The target, a DUF4253 domain-containing protein from Sphingomonadaceae: MRWGNWNACPSPEIHVAALRYWHHRYGAELIGLNGDTINMRASRRPSTKAEALNLARDQFYYCADIVYQGTETLAPLAAGLMDSDWWFFWWD

The starting binder, a 116-residue nanobody: QVQLVESGGGLVQPRGSLRLSCAASGFTSPPTYESWYRQAPGKEREMVSTIRVSTGRPNYSDSVKGRFTISRDNAKNTVYLHMNSLKPEDTAVYYCNAYSGSRFPWGQGTQVTVSS

Folding the sequences together gives this model.
Amino acid sequence: MRWGNWNACPSPEIHVAALRYWHHRYGAELIGLNGDTINMRASRRPSTKAEALNLARDQFYYCADIVYQGTETLAPLAAGLMDSDWWFFWWD
Amino acid sequence: QVQLVESGGGLVQPRGSLRLSCAASGFTSPPTYESWYRQAPGKEREMVSTIRVSTGRPNYSDSVKGRFTISRDNAKNTVYLHMNSLKPEDTAVYYCNAYSGSRFPWGQGTQVTVSS
């Protein structure tokens, strides 16, 4: 597939690997999928700020725009992961 | 301080139409995405539609594509869900949500009932 200069959506294999990894770690389940977004709901939250920052960094590597066009830095993303079960990703 | 209030739900016959509204207040800056979700009794909340606030770009789940339209009035901070060709399986509480990365405020929901 050619997506040009988009902030590239990763391959299907990477999406599957991320879903499996986060299902194992956080009980993340796919809740929504459409043309540009993936939404998940976790059954477990990170329990410490350090764990939340690690998860935020992993989410940033998976979907950079949730930081670059979203929270701007990792700390607000990590705070949101400690306060909510709901994860939201998009690719332009 | 952020509040989302859904309205426009009701009882409608199959193939009927409804327009849902979600009025937002308390935002200091626009959210990145606004979305509609729905939850039928005994089921998990599921995504229905999303809109990218900065561009107005809509997207839809396959179950509603072609029947529902999401739009946003930026001046009123209000997002709409225009629902056409309604089916009994569309019966649910409809929730709006705003995503800003660190916060995911939800509305209280509005009931849509499509009865045969």

The site centered on target strands bearing W86, F88 and W90, flanked by a polar stretch from N34 to N39 and by helical residues including Q69 and P76. The nanobody met it with all three CDR loops and several framework residues. Numbering is sequential along each chain and follows no antibody scheme.

Nothing here was measured: every structure and outcome is a prediction. A script chose the changes, always in the binder, and each variant was built on and compared with the best design so far, the incumbent.

## Variant 1: T32I

T32, in CDR1, rested against the target's W90. Introduced into the binder, T32I improved the predicted affinity, and the variant became the incumbent.

I32 kept that contact, while the binder's T50 lost touch with target F88. Replacing a hydroxyl with hydrocarbon probably made a better partner for the tryptophan ring.

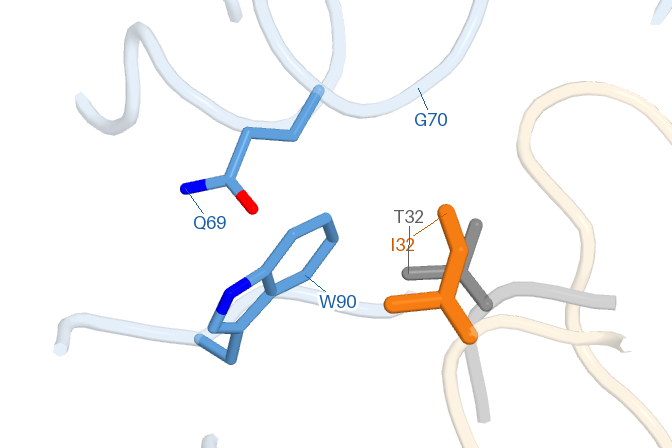
T32I near target Q69, G70 and W90, with the old side chain gray, the new one orange and target residues blue. The close-ups each come from a single predicted structure, whose polar contacts are dashed; the text goes by what most predictions agree on, which may be fewer bonds.

## Variant 2: I32V, Y33F, S102G

I32 touched target W90, while Y33 lay against target T37, F88 and W90 and hydrogen-bonded to D36. S102, in CDR3, met target P76. Next to the incumbent, the I32V, Y33F, S102G variant was predicted to bind far worse.

V32 and F33 kept their aromatic neighbors, but the bond to D36 disappeared and G102 left P76. The framework also lost contact with target I31. A new salt bridge from binder R103 to target D83 evidently did not compensate, though no single change can be blamed.

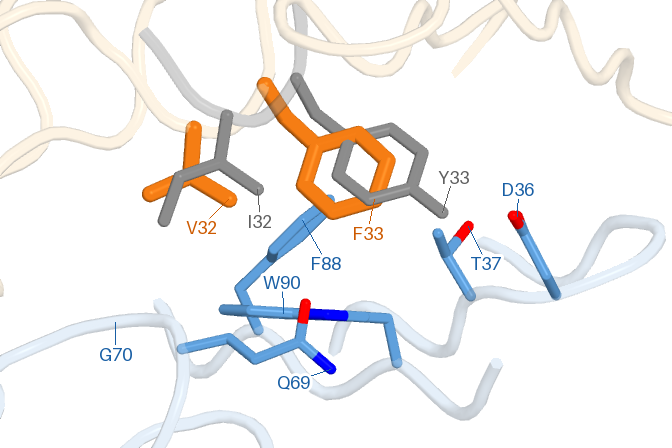
Y33F and I32V with target D36, T37, F88 and W90.

## Variant 3: Y33M, G101A

Y33 spanned the target's D36, T37, F88 and W90, and G101 in CDR3 grazed target G70 and T71. For Y33M with G101A, the computed verdict on binding was strongly unfavorable.

The variant could not be placed reliably on the target. Methionine may be a poor substitute for a flat ring, or the loop may need glycine's flexibility.

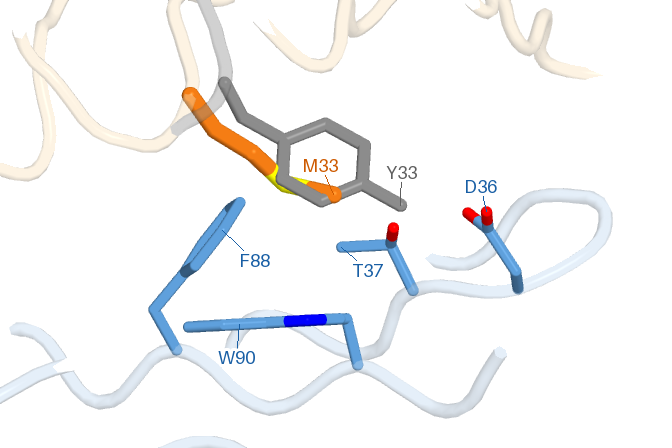
Y33M with target D36, T37, F88 and W90.

## Variant 4: S102N, R103E

S102 sat against target P76, and its CDR3 neighbor R103 had no consistent partner. Given S102N and R103E, the expected binding was greatly diminished.

N102 only brushed target T71 and P76, and E103 found no lasting contact. Reversing a charge could matter at a distance, but the contacts alone do not explain so large a drop.

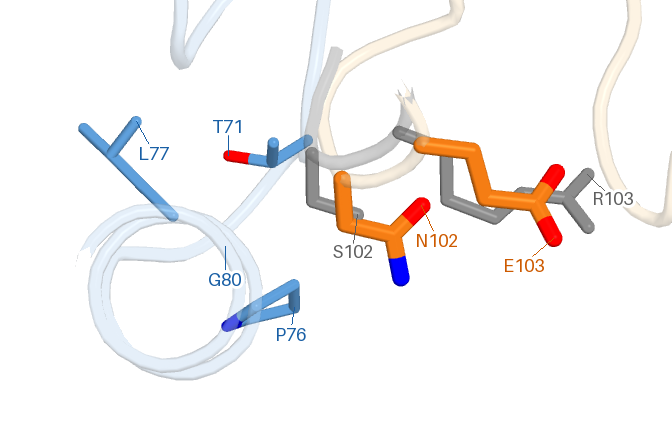
S102N and R103E with target T71, P76, L77 and G80.

## Variant 5: I32E, T55D, S100D

I32 leaned on target W90, whereas T55 in CDR2 and S100 in CDR3 made no regular contact. With I32E, T55D and S100D under evaluation, the result was a far looser predicted binder than the incumbent.

No dependable structure of the complex emerged. Burying a carboxylate against W90 would probably be costly, although the three added negative charges may have acted together.

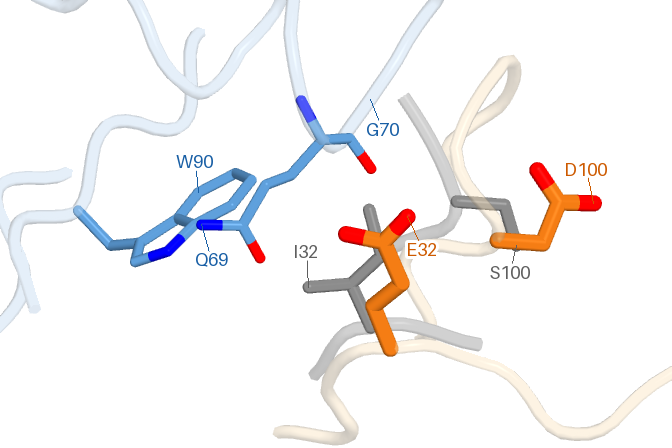
I32E and S100D, laid onto the earlier design's pose, near target Q69, G70 and W90.

## Variant 6: R52Y, Y99L

R52, in CDR2, made a hydrogen bond to target Q69 and a salt bridge with D92. Y99, in CDR3, pressed against target F88 and W90. Under R52Y and Y99L, the predicted affinity moved sharply downward.

The binding geometry was uncertain. The pair removed a positive charge from one spot and an aromatic ring from another, and either loss could have been responsible.

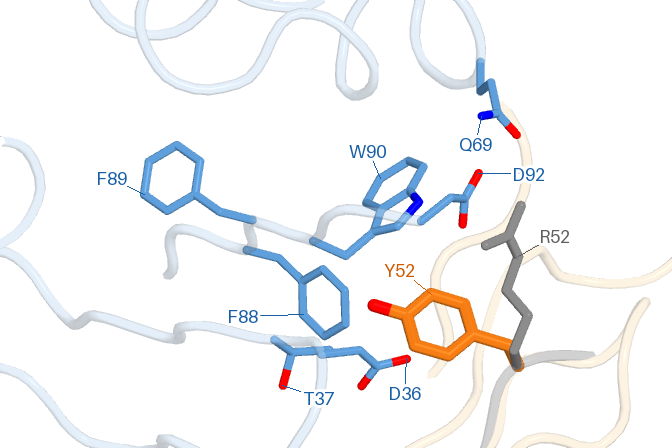
R52Y, superimposed on the earlier design's pose, with target Q69, W90 and D92.

## Variant 7: R52K

R52, the partner of target Q69 and D92, was next changed alone. Introduced into the binder, R52K left the predicted affinity about the same, and the T32I design remained the incumbent.

K52 made both the hydrogen bond and the salt bridge, and binder N59 gained packing against target D36. In this background, either long, positive side chain seemed adequate.

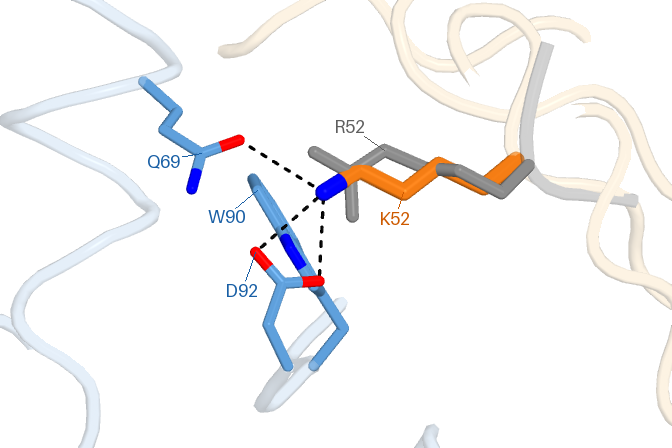
R52K with target Q69, W90 and D92.

## Variant 8: I32F, S35Q

In CDR1, I32 contacted target W90 and S35 scarcely reached target F88. Next to the incumbent, the I32F, S35Q variant was predicted to bind better, and both changes were carried forward.

F32 covered target G70 and T71 as well as W90. Q35 settled against target F88 and hydrogen-bonded to N39. The binder's Y37 and M47 also gained contact with N39, and its T50 with target T37, though M47 lost a backbone hydrogen bond to target I31. Both larger side chains plausibly filled unused space, and the credit cannot be divided.

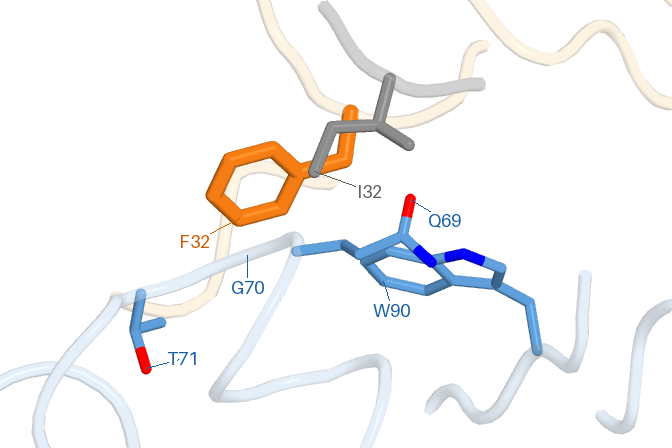
I32F with target Q69, G70, T71 and W90.

## Variant 9: Q35S, R103E

Q35 engaged the target's N39 and F88, while R103 still lacked a stable partner. For Q35S with R103E, the computed binding verdict was strongly unfavorable.

S35 lost the hydrogen bond and only skimmed F88, and E103 stayed unengaged. That suggests the glutamine's reach mattered, but R103E had now appeared in two large predicted drops and could also have been the cause.

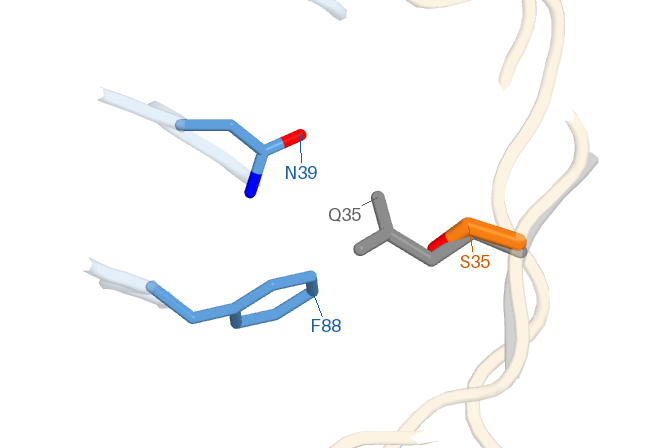
Q35S with target N39 and F88.

## Variant 10: Y33F, Y99W, S102N

Y33 and Y99 both lay on target F88 and W90, with Y33 also touching T37 and bonding to D36. S102 met target P76. Given Y33F, Y99W and S102N, the expected binding improved, making this the new incumbent.

W99 kept both aromatic partners and reached target I66. F33 held T37, F88 and W90 without the bond to D36, and N102 stayed on P76. Elsewhere, binder F32 left target W90, binder Y37 left target I31, and binder R57 lost its salt bridge to target D36.

The broader ring at 99 may have outweighed those losses, although it was not tested alone. Y33F and S102N had each appeared in a much poorer variant, a reminder that a change can fare differently in different company.

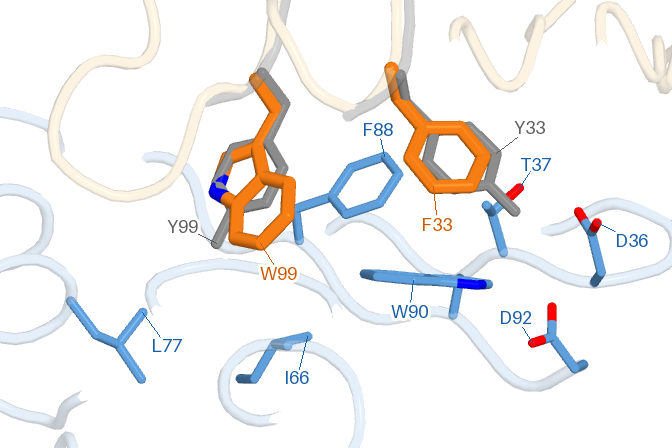
Y33F and Y99W with target D36, T37, I66, F88 and W90.

## Variant 11: F32I, R52K, F104M

F32 now rested on target G70, and R52 engaged target Q69, W90 and D92. F104, in CDR3, lay across target W86, W87 and F88. With F32I, R52K and F104M under evaluation, the result was a looser predicted binder.

I32 touched G70 and W90, and K52 kept arginine's partners, but M104 retained only W86. Binder Y37 traded target W86 for I31. Reduced coverage of the aromatic strand is one possible cause.

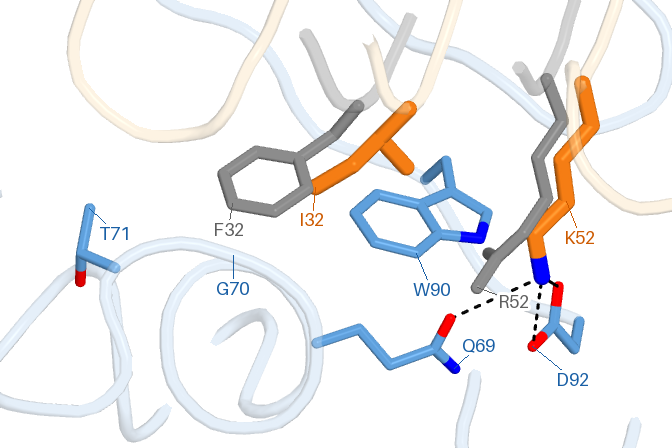
R52K and F32I with target Q69, G70, W90 and D92.

## Variant 12: F32I, R52K

The starting contacts were again F32 on target G70, and R52 with target Q69, W90 and D92. Under F32I and R52K, the predicted affinity moved downward.

I32 touched W90 instead of G70, and K52 preserved its contacts. Binder Y37 again swapped target W86 for I31, while binder R57 regained its salt bridge and W99 reached G70. A decline therefore did not require F104M. Since R52K had been neutral earlier, suspicion falls on losing the ring at 32, though the background had changed.

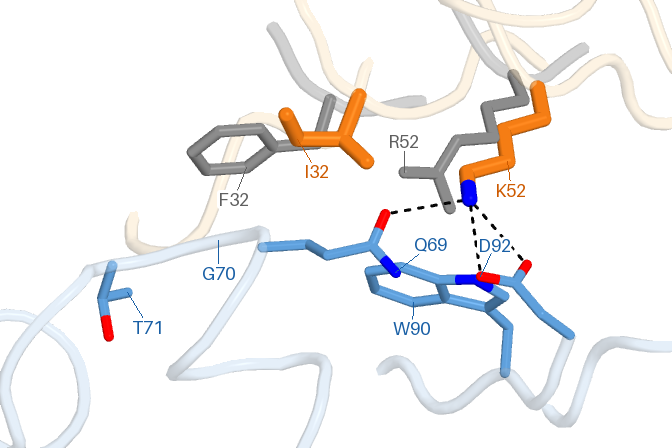
R52K and F32I beside target Q69, G70, T71, W90 and D92.

## Variant 13: F32I, F104M

One phenylalanine, F32, met target G70, and the other, F104, spanned target W86, W87 and F88. Introduced together, F32I and F104M compromised the predicted affinity.

I32 contacted G70 and W90, and M104 again held only W86. R52 was intact, so this decline did not depend on lysine. One or both rings probably fitted better than their aliphatic replacements.

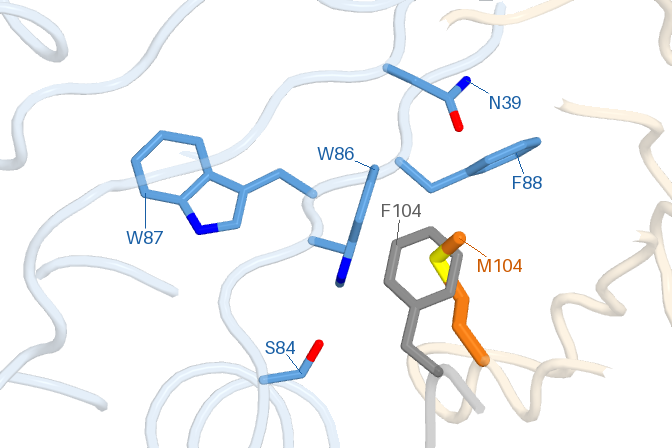
F104M with target W86, W87 and F88.

## Variant 14: F32I, R52K, S100T

S100 lightly brushed target T71, F32 touched target G70, and R52 held target Q69, W90 and D92. Next to the incumbent, the F32I, R52K, S100T variant was predicted to bind worse.

I32 met G70 and W90, K52 kept its partners, and T100 had no persistent contact. The binder's Y37 and R45 both came off target W86, and its N102 left target P76. These scattered losses suggest a small shift in how the nanobody sat.

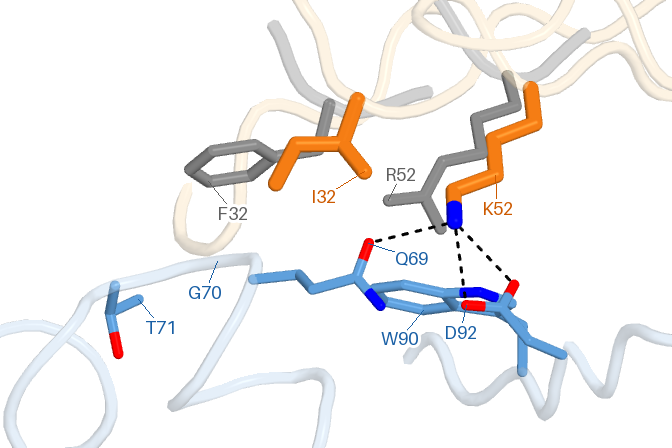
R52K and F32I near target Q69, G70, W90 and D92.

## Variant 15: R52K, S100T

R52 was paired with target Q69, W90 and D92, and S100 just reached target T71. For R52K with S100T, the computed binding verdict was unfavorable.

K52 made the same contacts, T100 made no steady one, and binder Y37 regained target I31, none of which clearly explains the decline. Branched threonine may have disturbed the loop beside W99, or lysine may have suited this incumbent less well than the earlier one.

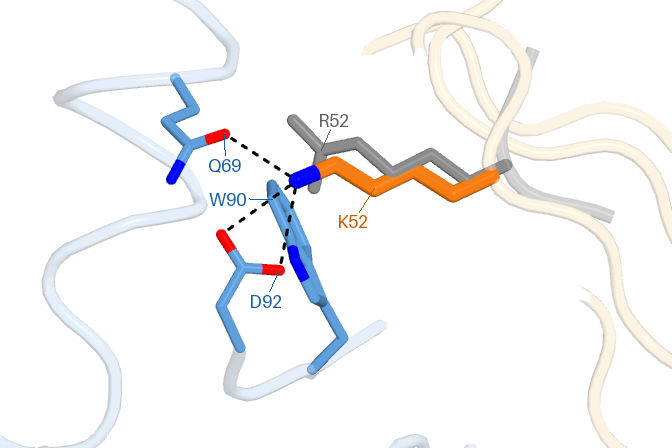
R52K beside target Q69, W90 and D92.

## Variant 16: R57H, N59H

In CDR2, R57 only grazed target D36, while N59 nestled against target N34 and G35 and hydrogen-bonded to D36. Given R57H and N59H, the expected binding was greatly diminished.

There was no trustworthy pose to inspect. Histidine may have been too bulky where asparagine fitted the target loop, and removing a positive charge near D36 could also have hurt.

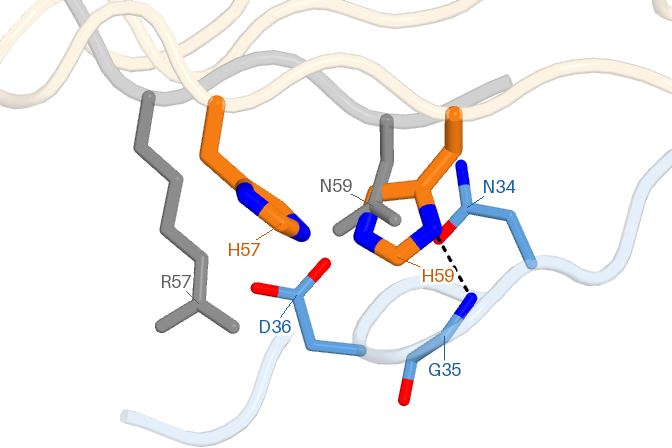
N59H and R57H with target N34, G35 and D36.

## Variant 17: N59Y, W99F

N59 held the target's N34 to D36 loop, and W99 covered target I66, F88 and W90. With N59Y and W99F under evaluation, the result was a far looser predicted binder.

Its placement was again unresolved. Both variants with a ring at 59 fared badly, consistent with a need for a compact polar residue, but the smaller ring at 99 may have contributed here.

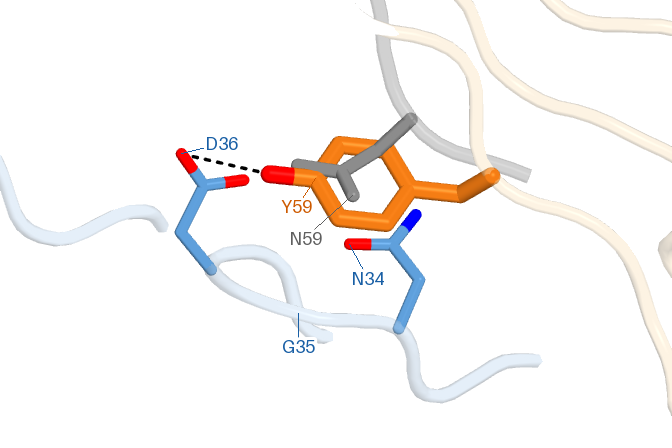
N59Y with target N34, G35 and D36.

## Variant 18: F33I, R52H, F104L

F33 lay on target T37, F88 and W90, R52 engaged target Q69, W90 and D92, and F104 covered target W86 to F88. Under F33I, R52H and F104L, the predicted affinity moved steeply downward.

No convincing complex was found. Two aromatic rings were gone, and the shorter, mostly neutral histidine would be unlikely to keep the salt bridge. Any of these could account for the result.

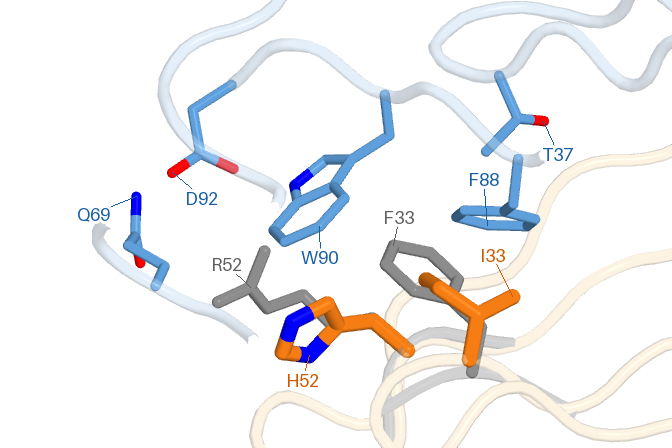
R52H and F33I, laid onto the earlier design's pose, with target T37, Q69, F88, W90 and D92.

## What this target wants

The best design was variant 10, which carried T32F, Y33F, S35Q, Y99W and S102N relative to the start. It was predicted to bind far better than the starting nanobody, with a confidently modelled interface.

Its sequence: QVQLVESGGGLVQPRGSLRLSCAASGFTSPPFFEQWYRQAPGKEREMVSTIRVSTGRPNYSDSVKGRFTISRDNAKNTVYLHMNSLKPEDTAVYYCNAWSGNRFPWGQGTQVTVSS

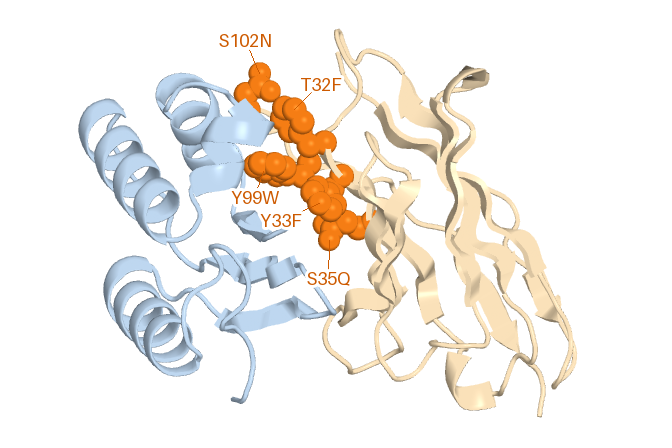
The final complex, with the target pale blue, the binder pale orange and side chains that differ from the start as orange spheres.

The predictions favor aromatic side chains against the target's W86, F88 and W90: phenylalanine at binder positions 33 and 104, and tryptophan at 99, which also reached target I66. At binder position 32 they favor a hydrophobic residue. Isoleucine beat threonine on its own, and phenylalanine looked better still, though only in combinations. The framework's Y37, R45 and W106 added packing on target W86, and its M47 covered target G32 to N34, but none was varied.

Around that core, the favored binder has a glutamine at 35 to reach target N39, a long positive side chain at 52 for target Q69 and D92, and a compact asparagine at 59 for target D36. Arginine is the safer choice at 52, since lysine matched it only in an earlier background.

The predictions argue against non-aromatic residues at binder positions 33, 99 and 104, rings at 52 or 59, and acidic residues at 32, 55, 100 or 103. Each of these warnings comes from variants with several changes, so it is firmer for the combinations than for any one position.